# Design review: an 81-residue minibinder against a bacterial NAD-binding domain

The target is a D-isomer specific 2-hydroxyacid dehydrogenase NAD-binding domain-containing protein from Bacteria.

Target sequence: MYINKDIDYIKYLKDKEIVIFGAGHIGKKGYARLKGFGYCVIAFCDNDEKKQEQVLFGLKIISVEELKKLNNDQIVIILCSNYEREIRYQLYDQNIYNFISISQIDFGGGKNITMNNILHFSRNWVSLEER

Starting binder, the first reference: SKEEIQKMLEENPELRSEVLQIIQIAIEEPPALSKEEKKEYSSIIGSTDDPVTAIEKILEKMKDNPEAVEEFLESLEEYFQ

Co-folded model of the target and the binder:
Amino acid sequence: MYINKDIDYIKYLKDKEIVIFGAGHIGKKGYARLKGFGYCVIAFCDNDEKKQEQVLFGLKIISVEELKKLNNDQIVIILCSNYEREIRYQLYDQNIYNFISISQIDFGGGKNITMNNILHFSRNWVSLEER
Amino acid sequence: SKEEIQKMLEENPELRSEVLQIIQIAIEEPPALSKEEKKEYSSIIGSTDDPVTAIEKILEKMKDNPEAVEEFLESLEEYFQ
């Protein structure tokens, strides 16, 4: 299992191409965070065949088979799924090791208050408009 | 207050960019919005660097479609938490 807490992933990812593994809710949140930091996201990967070949945020959702063909040393796979443990074993079985969890990346803390304030502002705007 | 939110986002450009991406996501998910409406609202985000102003403009455009307003706010809530 390729996990190293001593790596500054913020700096490490700066010149990499990113594939997000997981095209569900966690993957969409990860996309927003990674794009906010200016990282280069090139694709999503998901095991759900119904999602594969679809486009999410202008990016193709690819299978693990396609990921294996695409993968190289300039790519980092970022795991954004509740099934992270199973995905890690799957990737190991495919001889894919260049992955990290979104949870291993220290984006910095303390953002929830501002986001809650934005949500409160938005709902209050609607309430005032209806009056 | 709106001004306090705007100041905090100006001081934290990564957070501002993430919030703009979440607004983009929140436009794309509601089934009550047409494909054409989604494109229009995406152009508002692209032309506005201030997420609070973007939200105001989008809500003003969708205010006569209460189903879309509720879906948009629910999506924002989902991704902000």

Everything below, structures and outcomes alike, is computed: the rankings are a model's predictions of binding, and nothing has been measured.

## 1. I25A + E56L

This variant carries two mutations, I25A in helix 2 of the binder and E56L in helix 4, and it ranks far worse than the reference. In the reference, Ile25 rests against the target's Phe57, and Glu56 lies against the target's Phe121. With both changed, the model no longer places the binder with confidence, so there are no new contacts to compare. Alanine keeps only a stub of the isoleucine side chain, while leucine swaps a charged group for a greasy one. Either change could matter, and this pair cannot say which does. The reference stays as it was.

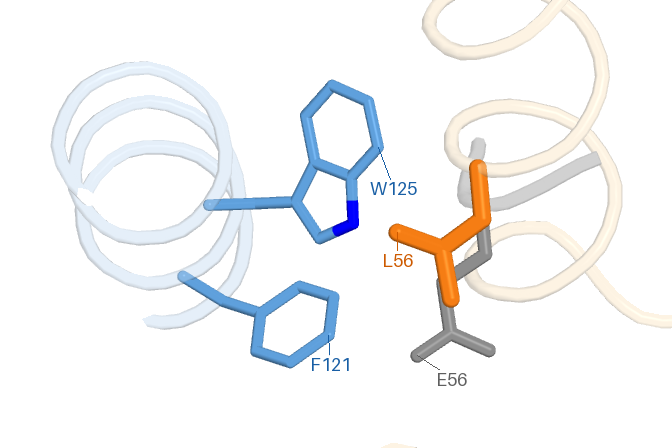
E56L on the binder, old side chain in gray and new one in orange, with the target's Phe121 and Trp125 in blue. In every panel, a dashed line is a polar contact in that particular model; the discussion ignores those that don't recur across predictions.

## 2. I25A

Here I25A is made alone, and it too scores far below the reference. Ile25 sits in helix 2 and covers the target's Phe57, an aromatic ring in a loop. Once again the predicted placement of the binder is too uncertain to read contacts from. The likely reason is lost hydrophobic bulk: alanine is too small to fill the space isoleucine takes up beside Phe57. This single mutation is enough for a collapse in rank, so the previous result needs no contribution from E56L, whose own effect remains unknown. The reference is unchanged.

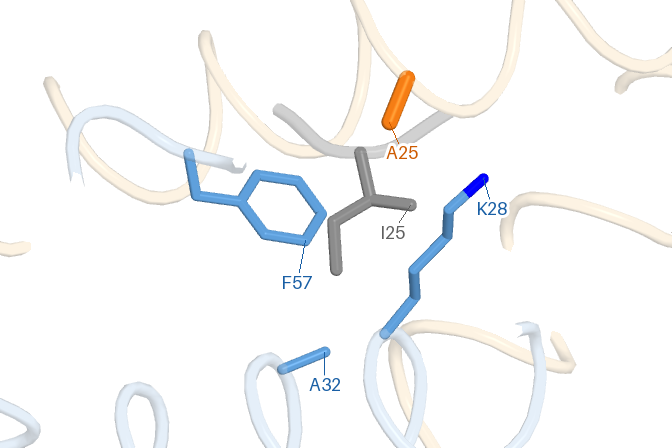
I25A on the binder, with the target's Lys28, Ala32 and Phe57.

## 3. I5Y

The mutation is I5Y, in helix 1 of the binder, and the calculation disfavors it: the variant ranks worse. Ile5 touches the target's Asn117 and Ile118. Tyr5 still meets Asn117, but gives up Ile118 and reaches the target's Phe121 instead. Elsewhere, the binder's Glu14 picks up a contact with the target's Gly36. The new side chain is therefore not short of partners. A plausible reading is that the larger, partly polar tyrosine is a poorer match than a compact aliphatic group beside Ile118. Ile5 is retained.

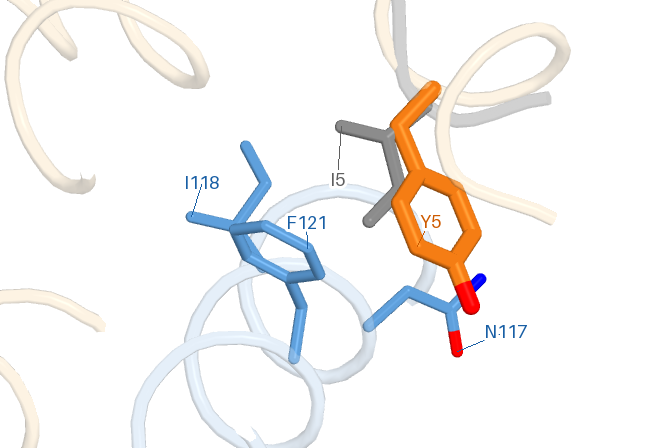
I5Y on the binder, with the target's Asn117, Ile118 and Phe121.

## 4. E28S + E60K

Two mutations are made together, E28S in helix 2 and E60K in helix 4, and the variant ranks better than the reference. Residue 28 has no steady contact with the target either before or after. Residue 60 lies against the target's Trp125 in both versions, but Glu60 also sits close to the target's Glu129, which has the same negative charge. Lys60 removes that clash of charges, which may help. The change has costs as well: the binder's Lys63 loses its salt bridge with Glu129, Leu73 loses Ser122, and Glu78 no longer lies against His25. Since the mutations came as a pair, neither can be credited alone. Both are carried forward, and the new reference has Ser28 and Lys60.

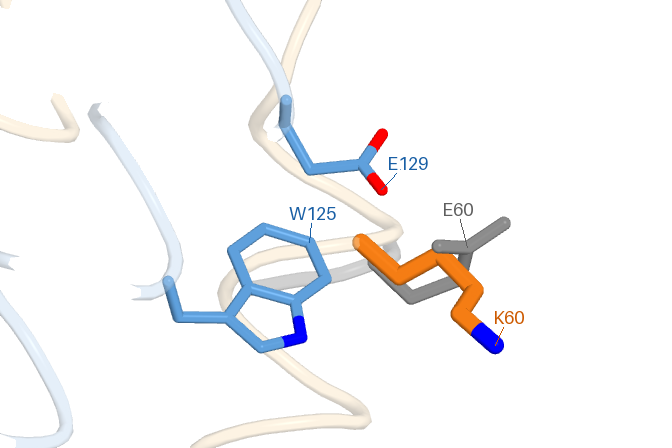
E60K on the binder, with the target's Trp125 and Glu129.

## 5. I55L

I55L, in helix 4, is predicted to weaken binding; the variant ranks worse. Ile55 is at the margin of the interface, with only a slight touch on the target's Ile118 and Ser122, and Leu55 has the same slight touch on the same two residues. The two side chains are equal in size and greasiness and differ only in where they branch. The contacts do not explain the drop. Ile55 stays in the reference.

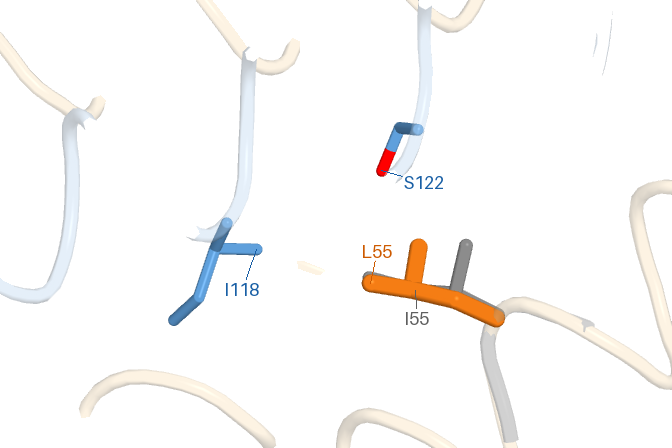
I55L on the binder, with the target's Ile118 and Ser122.

## 6. E14D + Q21R

This variant combines E14D and Q21R, both in helix 2, and it falls far below the reference. Glu14 touches the target's Gly36 and Phe37; the shorter Asp14 keeps Phe37 and loses Gly36. Gln21 lies along the target's Ala32 and Lys35. Arg21 keeps both neighbors, but now holds a positive charge close to that of Lys35. Repulsion there is a reasonable suspect, though the pair leaves E14D under suspicion too. A new contact between the binder's Glu56 and the target's Trp125 does not rescue the ranking. Neither mutation is kept.

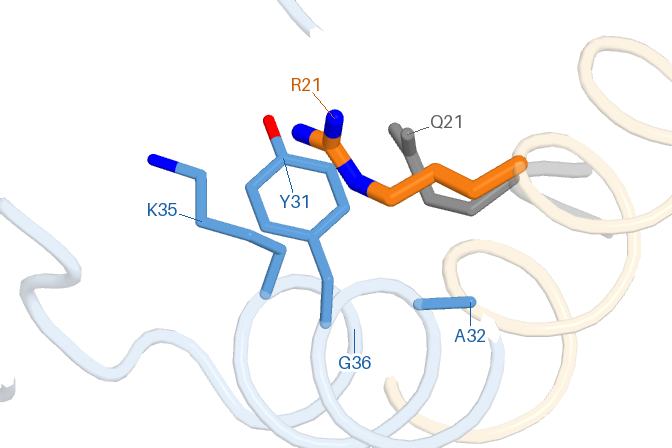
Q21R on the binder, with the target's Tyr31, Ala32, Lys35 and Gly36.

## 7. E18I + K60Q

The mutations are E18I in helix 2 and K60Q in helix 4, and together they are expected to make a much weaker binder. Glu18 touches the target's Ala32, Arg33 and Met115, and forms salt bridges with Arg33 and Lys111. Ile18 has none of these contacts and meets Tyr31 and Lys35 instead. Gln60, by contrast, still lies against Trp125. Much of helix 2 changes partners: Gln21 and Ile22 gain the target's Phe57, Glu14 loses Gly36 and Phe37, and Leu15 loses Lys111. An uncharged side chain cannot pair with Arg33 and Lys111, which probably accounts for much of the fall, although K60Q was not tested apart from it. The reference keeps Glu18 and Lys60.

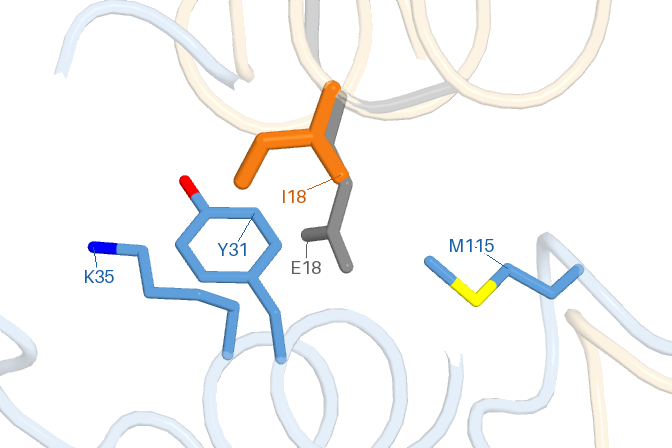
E18I on the binder, with the old binder laid onto the new pose and the target's Tyr31, Lys35 and Met115 shown.

## 8. E14K + E74Q

With E14K in helix 2 and E74Q in helix 5, the variant ranks level with the reference. Lys14 touches the same two target residues as Glu14, Gly36 and Phe37, despite its opposite charge. Gln74, like Glu74, only grazes the target's Arg123. The binder's Glu78 gains a hydrogen bond from its backbone to His25, with no visible benefit in rank. The simplest inference is that the charge at position 14 matters little, unless the two mutations offset each other. With no gain to keep, the reference remains as it was.

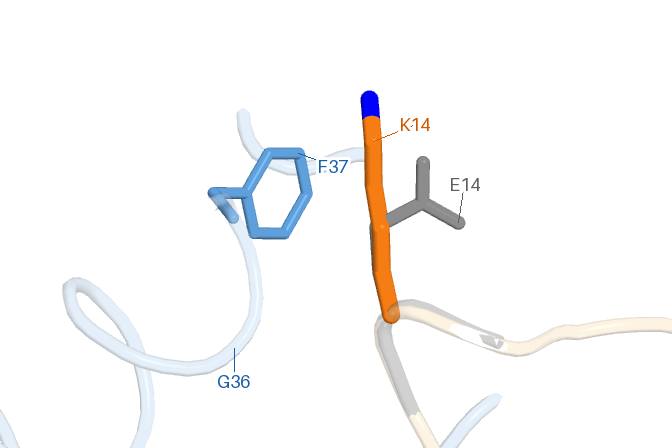
E14K on the binder, with the target's Gly36 and Phe37.

## 9. E14P + Q21N

E14P and Q21N, both in helix 2, give a variant that scores above the reference. Pro14 keeps the contact with the target's Phe37 and drops the one with Gly36. Asn21 no longer reaches Lys35, but stays against Ala32, and its side chain now forms a hydrogen bond with the backbone of Ala32. Glu78 also gains a backbone hydrogen bond to His25. The new bond from Asn21 is an attractive explanation, but the proline arrived with it, and the gain cannot be divided between them. Both mutations are carried forward, so the reference now has Pro14, Asn21, Ser28 and Lys60.

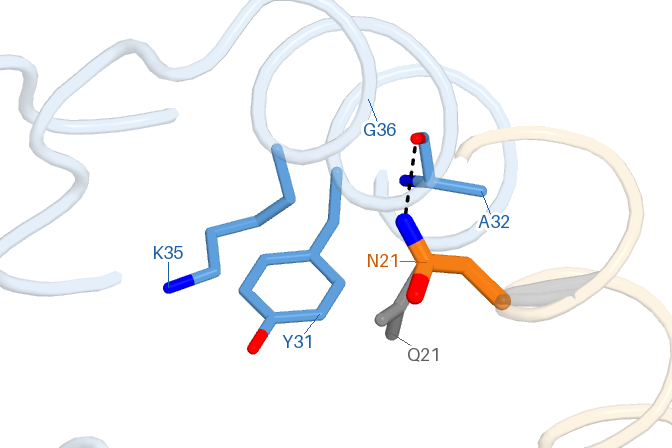
Q21N on the binder, with the target's Tyr31, Ala32, Lys35 and Gly36.

## 10. I5G + E78Y

This variant pairs I5G in helix 1 with E78Y in helix 5, and it ranks far worse. In the current reference Ile5 touches the target's Asn117, Ile118 and Phe121; Gly5, with no side chain, has no steady contact at all. Tyr78 lies against His25, but the backbone hydrogen bond from residue 78 is gone. Small gains, Met8 on Ile113 and Leu73 on Val126, do not make up the difference. The emptied hydrophobic spot at position 5 is the likelier cause, although E78Y may add to the loss. Ile5 and Glu78 stay.

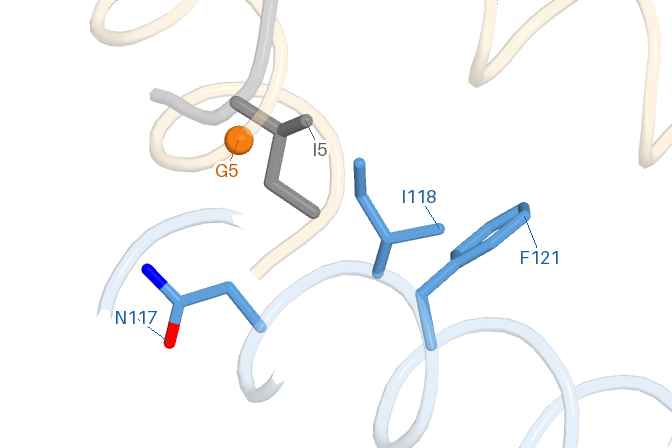
I5G on the binder, with the target's Asn117, Ile118 and Phe121.

## 11. V19L + I55V

V19L in helix 2 and I55V in helix 4 together are predicted to weaken binding, and the variant ranks worse. Val19 touches the target's Met115 and Ile118, whereas the longer Leu19 keeps only Met115. Val55 has the same faint touch on Ile118 and Ser122 as Ile55. Around them, Ile5 loses Phe121 and Glu18 loses Met115. The extra length at position 19 may fit this surface less well, but a share of the drop could come from I55V. The reference does not change.

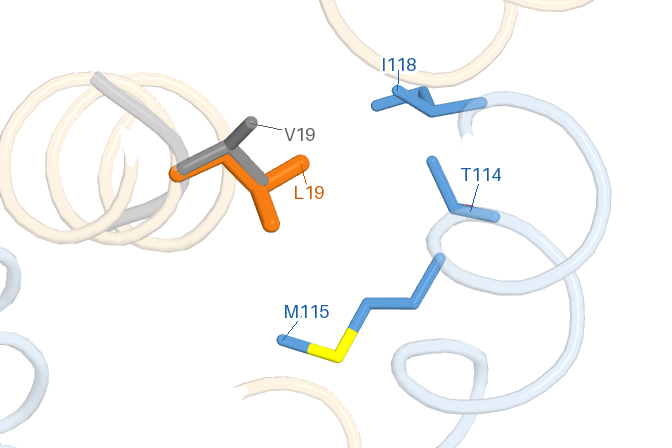
V19L on the binder, with the target's Thr114, Met115 and Ile118.

## 12. N21E + K60E

The mutations N21E, in helix 2, and K60E, in helix 4, leave the ranking about where it was. Glu21 still touches the target's Ala32 but loses the side-chain hydrogen bond to its backbone. Glu60 keeps Trp125 and again sits near the like charge of Glu129. Ile22 gains Ala32, while Ile25 loses Lys28. Both the hydrogen bond and the charge relief looked helpful earlier, yet giving up both costs nothing visible here. Neither, then, is shown to be essential, though opposing effects could be hidden in the pair. Asn21 and Lys60 remain.

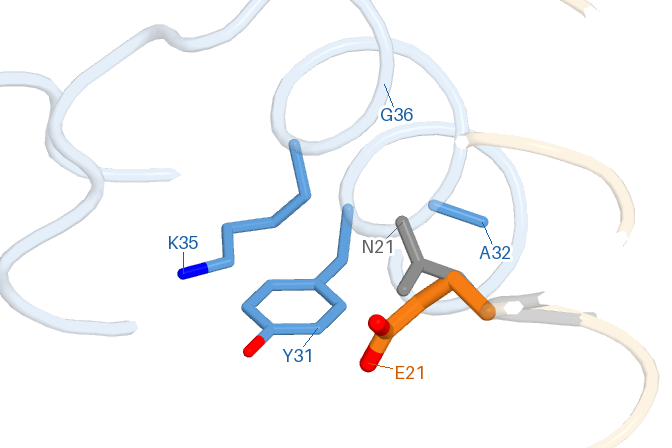
N21E on the binder, with the target's Tyr31, Ala32, Lys35 and Gly36.

## 13. F80M

F80M, a single mutation near the end of helix 5, is favored by the calculation: the variant ranks better. Phe80 touches the target's Met115, Ile118 and Leu119, and Met80 touches the same three. The binder's Leu73 also gains Ser122. Because the direct contacts are the same, they do not account for the gain by themselves. One possibility is that methionine, flexible and unbranched, settles among these aliphatic side chains more easily than a rigid ring. The mutation was made alone, so the gain belongs to it. Met80 joins the reference.

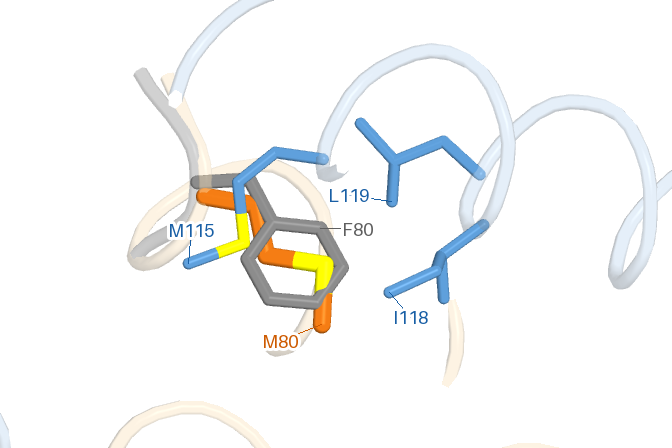
F80M on the binder, with the target's Met115, Ile118 and Leu119.

## 14. I5L + V52I

I5L in helix 1 and V52I in helix 4 produce a variant that ranks on a par with the reference. Leu5 meets the same target residues as Ile5, namely Asn117, Ile118 and Phe121, and Ile52 stays on Phe121 as Val52 did. The binder's Leu9 trades Thr114 for Ile118. Each mutation exchanges one aliphatic side chain for another of similar character, which fits the flat result. The reference keeps Ile5 and Val52.

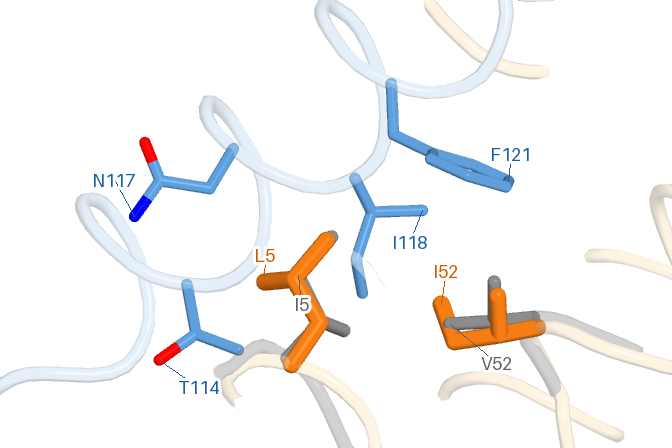
I5L and V52I on the binder, with the target's Thr114, Asn117, Ile118 and Phe121.

## 15. M8L + E18D

M8L in helix 1 and E18D in helix 2 together send the variant far below the reference. Met8 touches the target's Thr114; Glu18 touches Ala32, Arg33 and Met115, with salt bridges to Arg33 and Lys111. The model has no confident placement for the new version, so the fate of these contacts is unknown. Aspartate keeps the negative charge but is shorter, and may not reach both basic residues. M8L was not tested separately and could share the blame. Met8 and Glu18 are retained.

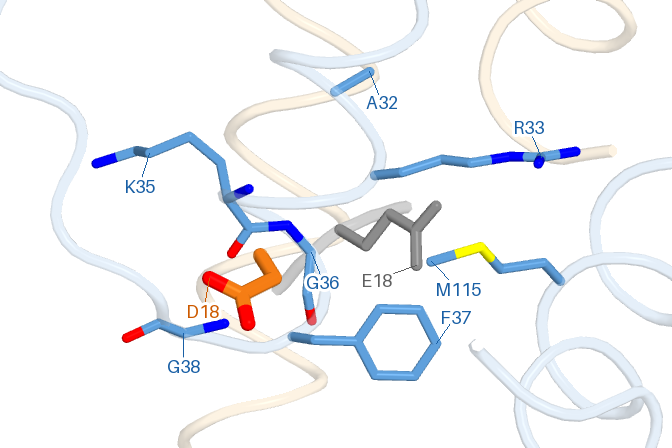
E18D on the binder, with the target's Ala32, Arg33, Lys35, Gly36, Phe37, Gly38 and Met115.

## 16. L9F + E56N

The variant with L9F in helix 1 and E56N in helix 4 is expected to be a weaker binder and ranks worse. Phe9 still touches the target's Thr114, as Leu9 did. Glu56 lies against the target's Phe121 and Trp125, while the shorter Asn56 loses the first and only brushes the second. The side chain of the binder's Asn12 gains a hydrogen bond to the backbone of Gly109, and Glu18 adds a contact with Lys111, yet the ranking still drops. Reduced cover over the two aromatic residues is a likely factor, with L9F not excluded. Neither mutation is adopted.

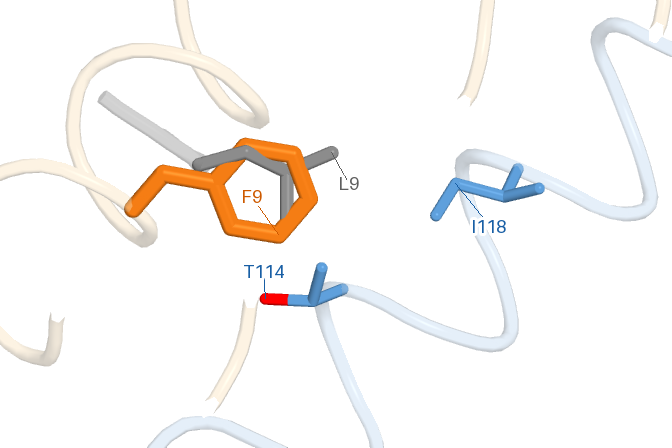
L9F on the binder, with the target's Thr114 and Ile118.

## The final design

The best design is the F80M variant, which combines E14P, Q21N, E28S, E60K and F80M. It ranks far better than the starting binder, and its predicted interface is confident.

Final binder sequence: SKEEIQKMLEENPPLRSEVLNIIQIAISEPPALSKEEKKEYSSIIGSTDDPVTAIEKILKKMKDNPEAVEEFLESLEEYMQ

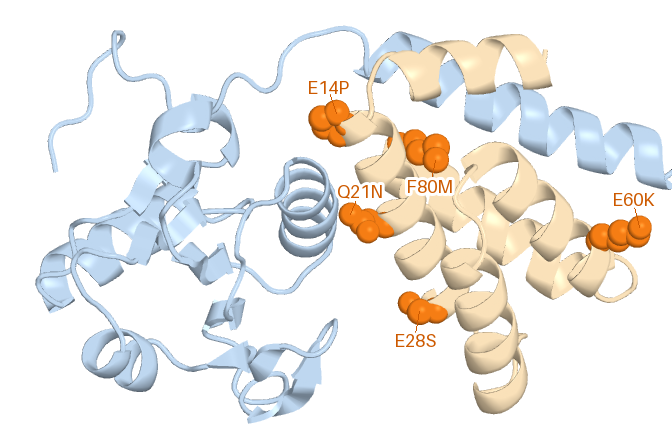
The whole final complex, target in pale blue and binder in pale orange, with the side chains that differ from the start as orange spheres.

## What this target wants from a binder

The predictions favor a binder that lays aliphatic side chains on the target's hydrophobic patches and sets acids opposite its basic residues. Position 25 has the clearest demand: isoleucine beside Phe57, since alanine alone brings a collapse. Position 5 wants a mid-sized aliphatic group near Ile118 and Phe121. Isoleucine serves, leucine looks equivalent within its pair, tyrosine is worse, and glycine came with a large loss. Position 80 prefers methionine to phenylalanine among Met115, Ile118 and Leu119.

Position 18 appears to need glutamate, facing Arg33 and Lys111. Isoleucine and aspartate both came with large losses, though each had a companion mutation. At position 19, valine is the safer choice over leucine, and at position 55 isoleucine is best left alone, even though its contacts do not show why. Glu56 is also worth keeping over Phe121 and Trp125, with the caution that it was never changed by itself.

Other positions are more forgiving. Position 14 accepts proline, and lysine does no visible harm. Position 21 suits asparagine, and glutamate holds level in its pair, but arginine near Lys35 is a risk. Position 60 takes lysine or glutamate against Trp125 without a clear preference. Several predicted salt bridges, from the binder's Glu29 to Lys28 and from Glu70 and Glu77 to Arg123, were never tested and are sensible to preserve.

The main things to avoid are shrinking the buried aliphatic residues, removing or shortening the acid at position 18, and adding positive charge beside Lys35.